Target, a polyhydroxyalkanoic acid system family protein from Burkholderiales: MPVLHIRRSHALGLDRARELAARWTAEAEARFGMRCSPQPGEGADIVRFQRSGVQGELRVAADCFSLEARLGLVLGAFAPRIQAEIEANLDQLLAGEAGLPPATP

Starting antibody Fv, numbered sequentially along each chain: VH: EVQLQQSGAELVRPGALVKLSCKASGFTVRVYWIHWVKQRPEQGLEWIGRILAYTGLTIYDPKFQGKASITADTSSNTAYLQLSSLTSEDTAVYYCARSSYGEPRGSFSYWGQGTSVTVSS VL: DIQMTQSPASLSVSVGETVTITCRASENINNELAWYQQKQGKSPQLLVYAASNLADGVPSRFSGSGSGTQYSLKINSLQSEDFGNYYCQHYGDNSPWTFGGGTKLEIK

In silico complex, binder last:
């Protein structure tokens, strides 16, 4: 059962990171039927997400995003493609906010 | 186009409660920080607080704790400011605001037109 | 809480003059500072963000500068449309966010 680990550093600070994460995970709800449950914290937030064949969490901090996703058997066959898509989306989002170049898949 | 349309002027009596609205177009309030700012004549601008509806997180300046309540309704794409136990000190223009998309740290490029609240004794 | 001390409180100047408005933060705000213009009866308008970046559509006669706790807004060759109120505001990670007391810019 594949587990995806995706980490990206940024310099947005917590308030902007929260807004960006909200937009990103709301997009996942709309496009992929993901159910997202944000839990704000003192220095970082955890957004738990799930759908059939996927579950995981996004950690939202002042200086990084950290995503862990566990894929079921069917979606696990597409793990490299799913990881590349998530990484590309996150890199594009960060480049628009912070001027950072997109990361190479 | 991003716009914030605020509700109309309010004339209210001391001790009453008022709820002001801020309807967004061109974006969803669910996933952006919406801020409220108070401006009394001759007193300048005071930040009241903010809401990020997606997380349920609402943050206030301590001096508005207990006075102000900020909420949002994602189905109507509207943020609200409720002011309780009104006094003459609450007579002001109230603005809602959102940061610009290109700004990394929350400065306010988008403002509503303001709602005047007058508390008459 | 971060306190923003803005000076002067008012200026009476002529068109064509150069003005400087200053804002002092009670602690380092790492250039997380904005400047706003507000004309009578209107909402505030963003002029400068991140201490020195002009917002879109703002004339180049406006400039922001400073670092740490000391920040300035400069208006070169003042125009008649520049009269009104000016506010600085810090917007960093620390809440609450605070505005300076404002500067009223009037025609001499």
């Amino acid at each position: 059962m594949p587990v995806l680990h995706i980490r990206r550093s940024h310099a947005l600070g917590l308030d902007r990171a929260r807004e960006l994460a909200a937009r990103w995970t709301a997009e996942a709800e709309a496009r992929f039927g993901m159910r997202c449950s944000p839990q704000p914290g003192e220095g970082a937030d955890i957004v738990r997400f799930q759908r059939s064949g996927v579950q995981g969490e996004l950690r939202v901090a002042a200086d990084c995003f950290s995503l862990e996703a566990r894929l079921g058997l069917v979606l696990g066959a597409f793990a490299p493609r799913i990881q590349a898509e998530i990484e590309a989306n996150l890199d594009q989002l960060l480049a628009g906010e912070a001027g950072l170049p997109p990361a190479t898949p | 186009e991003v716009q914030l349309q605020q509700s109309g002027a309010e004339l209210v009596r001391p001790g009453a409660l008022v709820k002001l609205s801020c309807k967004a177009s061109g974006f969803t309030v669910r996933v952006y920080w919406i801020h409220w700012v108070k401006q009394r004549p001759e007193q300048g601008l005071e930040w009241i607080g903010r809401i990020l509806a997606y997380t349920g997180l609402t943050i206030y300046d301590p001096k508005f704790q207990g006075k102000a309540s900020i909420t949002a309704d994602t189905s109507s794409n509207t943020a609200y400011l409720q002011l309780s136990s009104l006094t003459s000190e609450d007579t002001a223009v109230y603005y809602c605001a959102r940061s610009s998309y290109g700004e990394p740290r929350g400065s306010f490029s988008y403002w509503g037109q303001g709602t005047s609240v007058t508390v008459s004794s | 809480d971060i306190q923003m001390t803005q000076s002067p409180a008012s200026l009476s100047v002529s068109v064509g003059e150069t003005v400087t408005i200053t804002c002092r933060a009670s602690e380092n705000i790492n250039n997380e500072l904005a400047w706003y213009q507000q004309k009578q009866g209107k909402s505030p308008q963003l002029l400068v963000y991140a201490a020195s970046n002009l917002a879109d559509g703002v004339p180049s006669r406006f400039s922001g500068s400073g670092s740490g706790t000391q920040y300035s807004l400069k208006i070169n060759s003042l125009q008649s449309e520049d009269f009104g109120n000016y506010y600085c505001q810090h917007y960093g990670d620390n809440s609450p966010w605070t505005f300076g007391g404002g500067t009223k810019l009037e025609i001499k």

All structures and outcomes here are computed rather than measured, and real binding may differ.

## Design 1

Heavy Y101N/E103Y changes CDR-H3, where Y101 rests against target R23 and E103 has no steady partner. Per the model, binding moves sharply downward from the starting design, which remains the running best. No reliable pose emerges. Losing the ring beside target R23 may contribute, but neither mutation is tested alone.

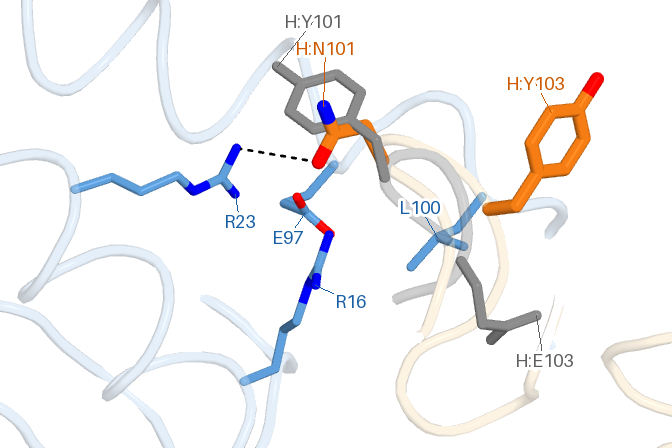
Heavy Y101N/E103Y, old side chains gray and new ones orange, with target R16, R23, E97 and L100 in blue. Dashes in these pictures mark polar contacts in a single prediction; the discussion ignores those that don't recur across predictions.

## Design 2

In heavy Y32F/T55Q/R105Y, the original Y32 contacts target E19 and R23, T55 meets target P38, and R105 grazes target A11 and L12. Versus the running best, the design is predicted to bind far worse. Heavy F32 keeps the old contacts, Q55 meets target R18 and P40 and hydrogen-bonds to D45, and heavy Y105 lies against target D15. The pose shifts and light D93 loses its hydrogen bond to the target L14 backbone, so the new contacts may come at the expense of overall fit.

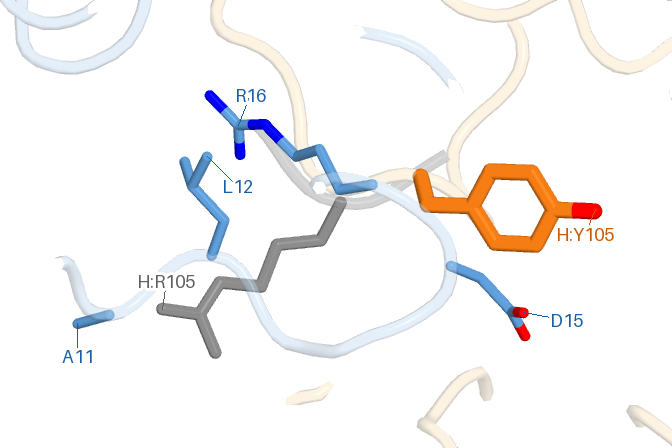
Heavy R105Y with target A11, L12, D15 and R16.

## Design 3

Heavy V31E/Y54K/P104H replaces a valine against target A22 and R23, a tyrosine contacting target A22, T25, A26 and P38, and a proline brushing target R16. The model suggests a much looser binder than the running best. It finds no convincing pose, perhaps because the new charges face a largely nonpolar patch.

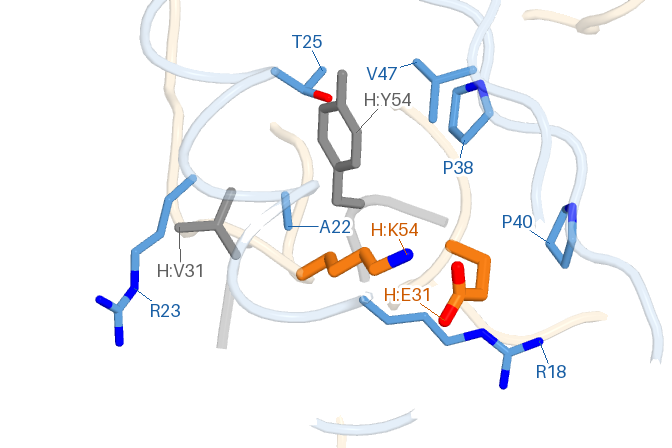
Heavy Y54K/V31E with target residues including A22, R23, T25 and P38.

## Design 4

Heavy L52V/T55V/S100L alters a leucine against target R18 and A22, a threonine on target P38, and a serine just reaching target R16. The computed call on binding is strongly unfavorable. The placement is uncertain, so contacts cannot explain the result.

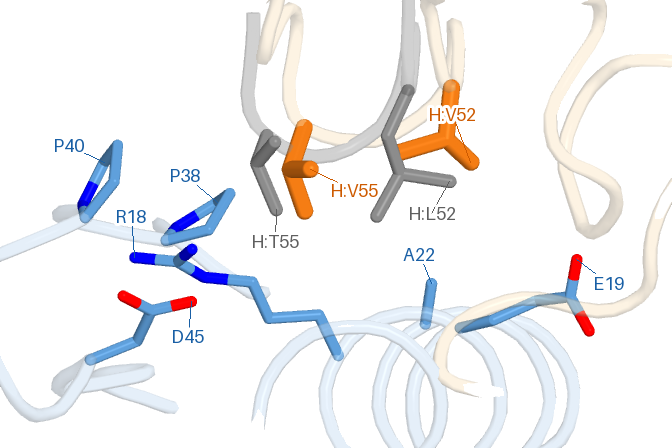
Heavy T55V/L52V laid onto the earlier pose, near target R18, A22 and P38.

## Design 5

In heavy Y32H/W33F/S99R, Y32 starts against target E19 and R23. Heavy W33 lies across target D15, R18 and E19 and hydrogen-bonds to the D15 backbone, while heavy S99 skims target R16 and E19. The variant shows improved predicted binding and becomes the running best.

Heavy R99 forms salt bridges with target D15 and E19, although it also touches the positive R16. Heavy F33 keeps the packing and a backbone hydrogen bond to target E19 but loses the bond to D15, and heavy H32 makes only faint contact. Charge pairing plausibly helps, though no mutation is isolated.

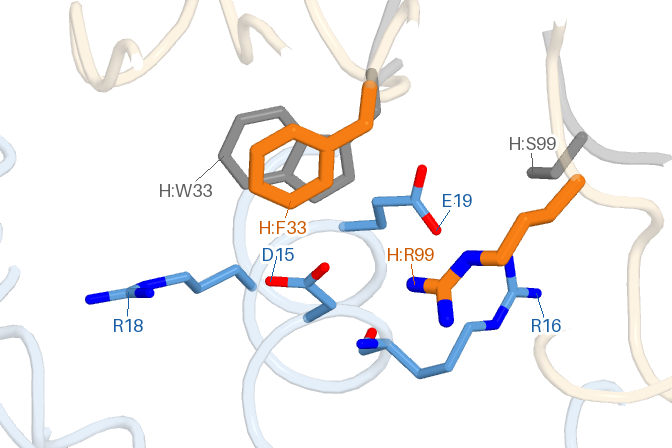
Heavy W33F/S99R with target D15, R16, R18 and E19.

## Design 6

Heavy S109A changes a CDR-H3 residue with no lasting target contact. With it in place, the modelled target is engaged better than by the running best, and the mutation is carried forward. The alanine makes no steady contact either, but heavy Y54 now touches and hydrogen-bonds to target E29. The benefit is probably indirect, through how the loops settle.

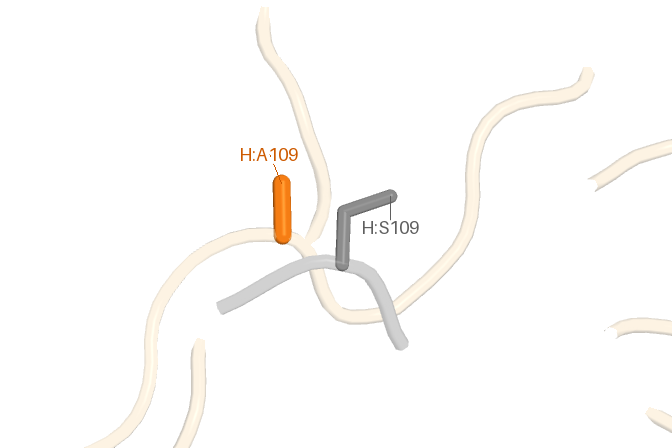
Heavy S109A, with no target residue close enough to draw.

## Design 7

Heavy Y54L removes a CDR-H2 ring that covers target A22, T25, A26, E29 and P38 and hydrogen-bonds to T25 and E29. Per the model, binding moves downward relative to the running best. Leucine retains target A22, T25 and P38 but neither hydrogen bond, and the backbones of heavy E103 and P104 release target R16. Tyrosine's reach and hydroxyl appear to supply what a simple hydrophobic side chain cannot.

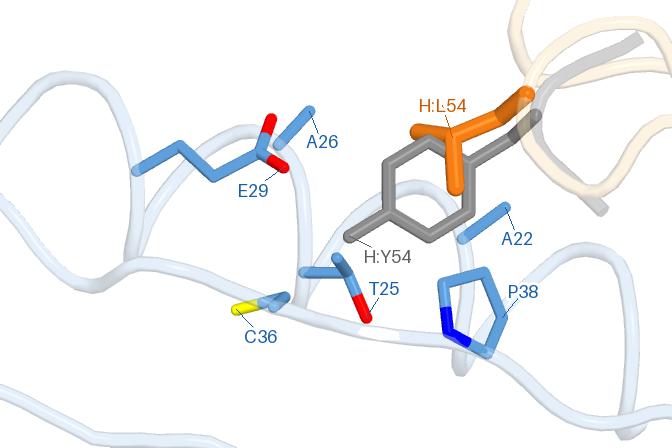
Heavy Y54L with target A22, T25, A26, E29, C36 and P38.

## Design 8

Heavy T28S/V31E/F33K changes CDR-H1. The threonine has no steady partner, the valine meets target A22 and R23, and the phenylalanine spans target D15, R18 and E19. Versus the running best, the design is expected to bind far worse. No dependable pose forms. The new charges look complementary to nearby target residues, but these sites may need nonpolar packing more.

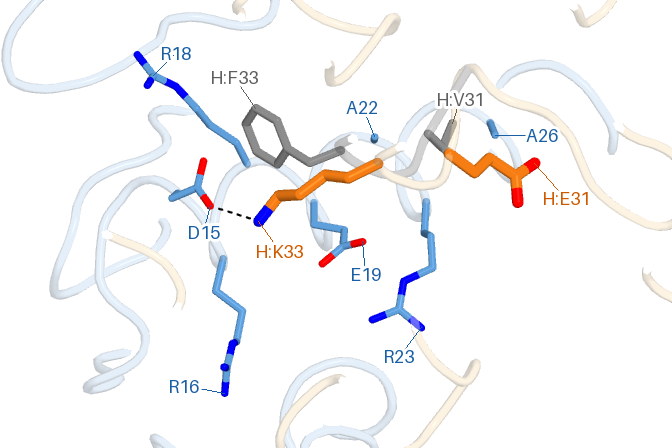
Heavy F33K/V31E with target residues including D15, R18, E19, A22 and R23.

## Design 9

Heavy R50A/R99D/G106F removes the R50 salt bridge to target D15. In the running best, heavy R99 sits near target R16 without its earlier salt bridges, and heavy G106 grazes the same arginine. The prediction is a much looser binder. The pose is unresolved; removing positive charge and adding an acid near target D15 and E19 may be responsible.

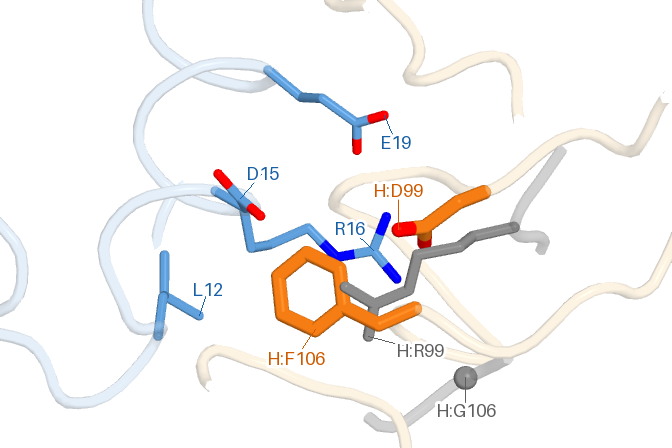
Heavy G106F/R99D laid onto the earlier pose, with target L12, D15, R16 and E19.

## Design 10

Heavy F33Y adds a hydroxyl to the ring lying across target D15, R18 and E19. Evaluated for binding against the running best, it receives a strongly unfavorable prediction. The pose shifts and the ring leaves target R18. Heavy R50 stops packing against target D15, heavy Y54 loses target A26, and heavy P104 loses its backbone bond to target R16. Since the larger tryptophan fits in the starting design, the hydroxyl's position is a likelier problem than bulk alone.

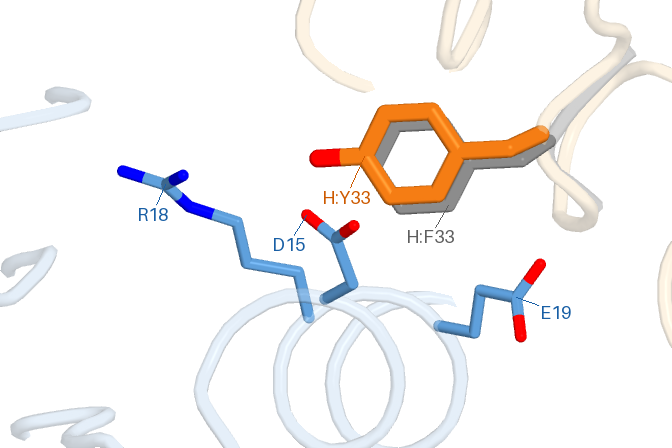
Heavy F33Y with target D15, R18 and E19.

## Design 11

Heavy F33L/G102H/P104I replaces that same ring, a glycine brushing target E97, and a proline whose backbone bonds to target R16. The variant shows greatly reduced predicted binding. The model cannot place it reliably, possibly because the flat ring is gone or because CDR-H3 depends on glycine and proline for its shape.

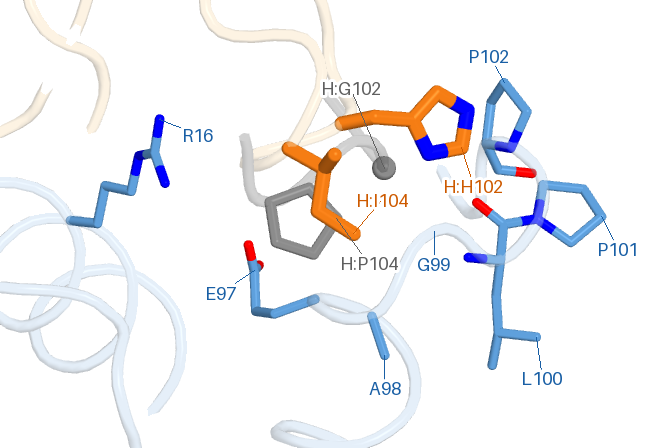
Heavy P104I/G102H with target R16 and E97 through P102.

## Design 12

Heavy R50A/G106S changes the arginine paired with target D15 and the glycine skimming target R16. With these in place, the modelled target is engaged far worse than by the running best. Neither new residue holds a contact, and heavy E103 and P104 lose their backbone bonds to target R16. The missing salt bridge is a plausible cause, though serine may also disturb CDR-H3.

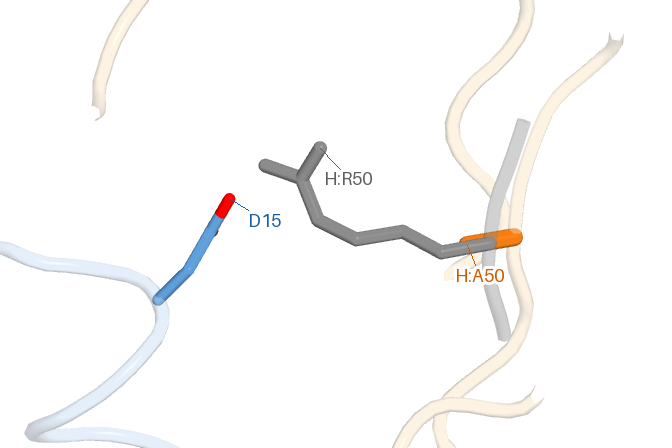
Heavy R50A with target D15.

## Design 13

Heavy R30Y/R99S removes one arginine salt-bridged to target E29 and another near target R16. Per the model, binding moves steeply downward from the running best. Heavy Y30 only brushes target A22, T25, A26 and P38, and heavy S99 hardly reaches target E19. In the shifted pose, heavy Y54 gains target A21 and V47, but heavy F33 loses target R18 and its backbone bond to E19. The lost salt bridge may help hold the binder in register.

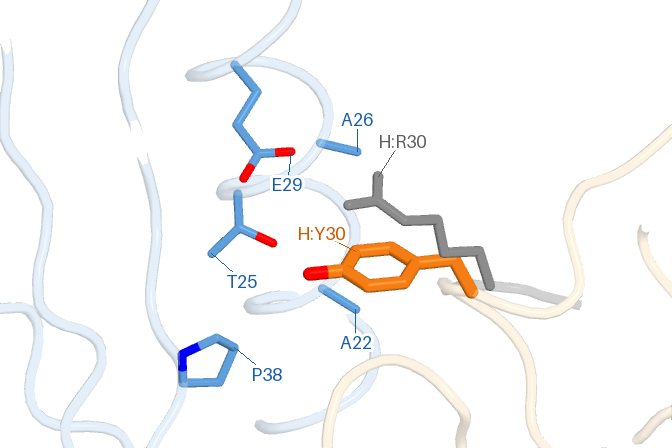
Heavy R30Y with target A22, T25, A26, E29 and P38.

## Design 14

Heavy V31I/R50Y/E103Y alters the valine on target A22 and R23, the arginine paired with target D15, and a glutamate whose backbone bonds to target R16. Versus the running best, it is predicted to bind far worse. No trustworthy pose results, and losing the charge opposite target D15 is again a suspect.

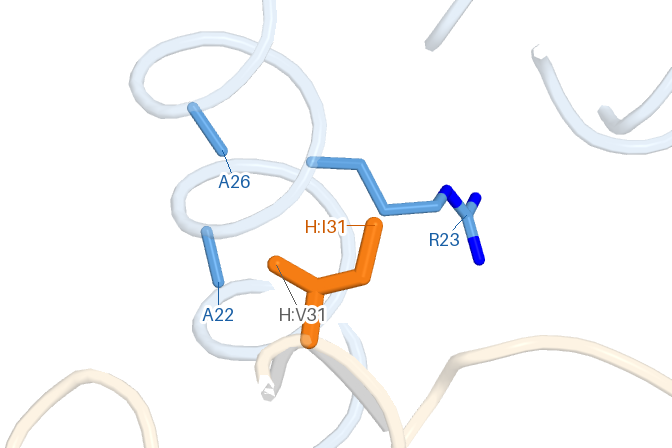
Heavy V31I laid onto the earlier pose, with target A22, R23 and A26.

## Design 15

Heavy F33L/Y54T replaces the ring over target D15, R18 and E19 and the ring bonded to target T25 and E29. The model makes this a much looser binder than the running best. It yields no settled pose, probably because the smaller side chains cover too little of the target helix.

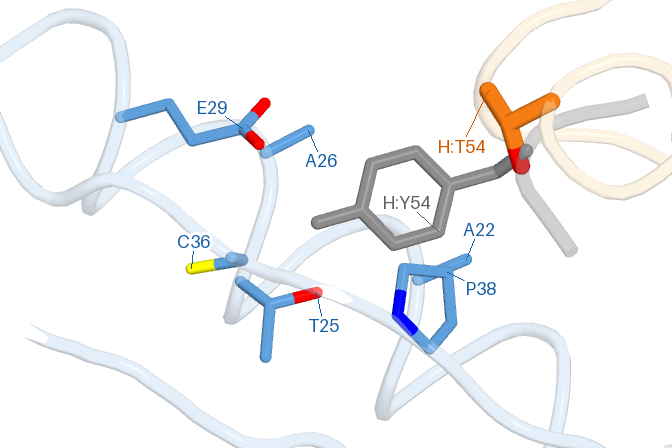
Heavy Y54T laid onto the earlier pose, near target A22, T25, E29 and P38.

## Design 16

Heavy F33R/Y54I changes the same rings, seated around target E19 and T25 respectively. The computed call on binding is strongly unfavorable. Placement is again uncertain. Arginine could in principle pair with target D15 or E19, but apparently cannot make up for the lost aromatic surfaces.

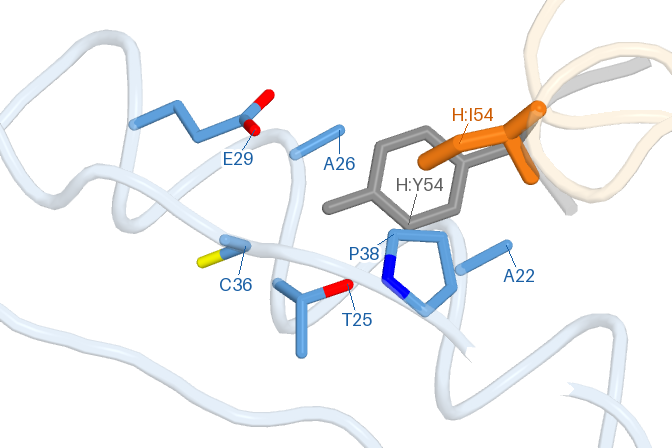
Heavy Y54I laid onto the earlier pose, near target A22, T25, E29 and P38.

## Design 17

In heavy T58I/E103R, T58 has no steady target contact and the E103 backbone bonds to target R16. The variant shows improved predicted binding and becomes the running best. Heavy I58 stays off the target and R103 only grazes target A98. The pose shifts, bringing heavy Y101 against target R16 and E19 and ending the close approach of heavy R99 to target R16. These changes may outweigh the loss of heavy R50's packing on target D15 and heavy S100's backbone bond to target R16, but neither mutation can be credited alone.

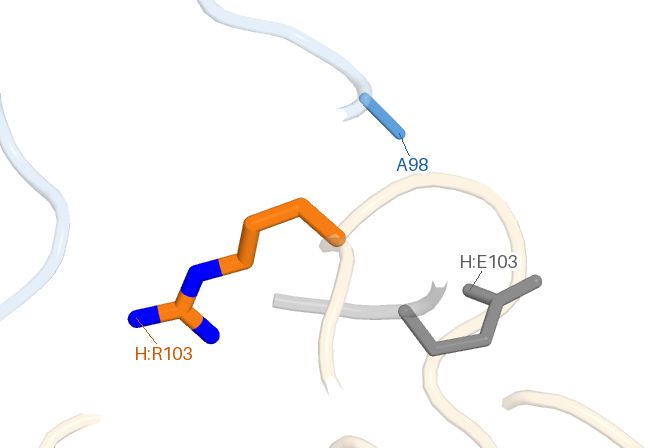
Heavy E103R with target A98, the old binder laid onto the new pose.

## What the predictions favor

The overall best is design 17, which carries heavy Y32H/W33F/T58I/S99R/E103R/S109A and has a confidently modelled interface. It is predicted to bind far better than the start.

Final sequence: VH: EVQLQQSGAELVRPGALVKLSCKASGFTVRVHFIHWVKQRPEQGLEWIGRILAYTGLIIYDPKFQGKASITADTSSNTAYLQLSSLTSEDTAVYYCARRSYGRPRGSFAYWGQGTSVTVSS VL: DIQMTQSPASLSVSVGETVTITCRASENINNELAWYQQKQGKSPQLLVYAASNLADGVPSRFSGSGSGTQYSLKINSLQSEDFGNYYCQHYGDNSPWTFGGGTKLEIK

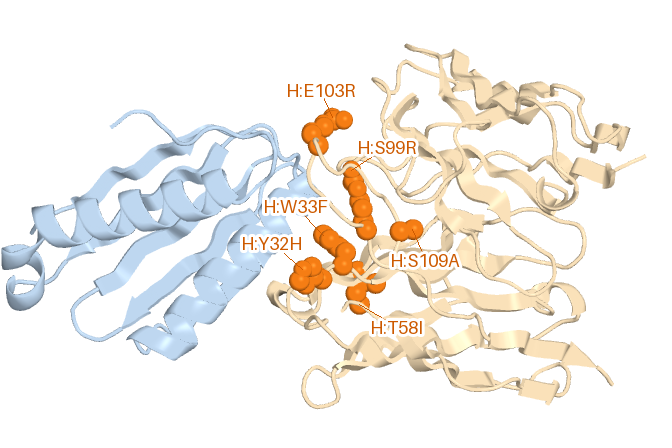
The final complex, target pale blue and binder pale orange, with side chains that differ from the start as orange spheres.

The predictions favor heavy-chain aromatic rings laid along the target helix. Phenylalanine suits heavy 33, over target D15, R18 and E19. Tyrosine suits heavy 54, covering target A22, A26 and P38 while hydrogen-bonding to T25 and E29. Arginines flank this core, heavy R50 pairing with target D15 and heavy R30 with target E29, although they are only ever mutated alongside other residues.

Uncharged side chains complete the surface: heavy V31 against target A22 and R23, heavy L52 and L57 against target R18, heavy T55 against target P38, and heavy Y101 against target R16 and E19. Alanine is favored at heavy 109 despite making no steady contact, and arginines at heavy 99 and 103 accompany predicted gains.

Single mutations argue against tyrosine at heavy 33 and leucine at heavy 54. Combined mutations argue, less specifically, against removing the flanking arginines, giving up the rings, or placing charges at heavy 31, 33 or 54.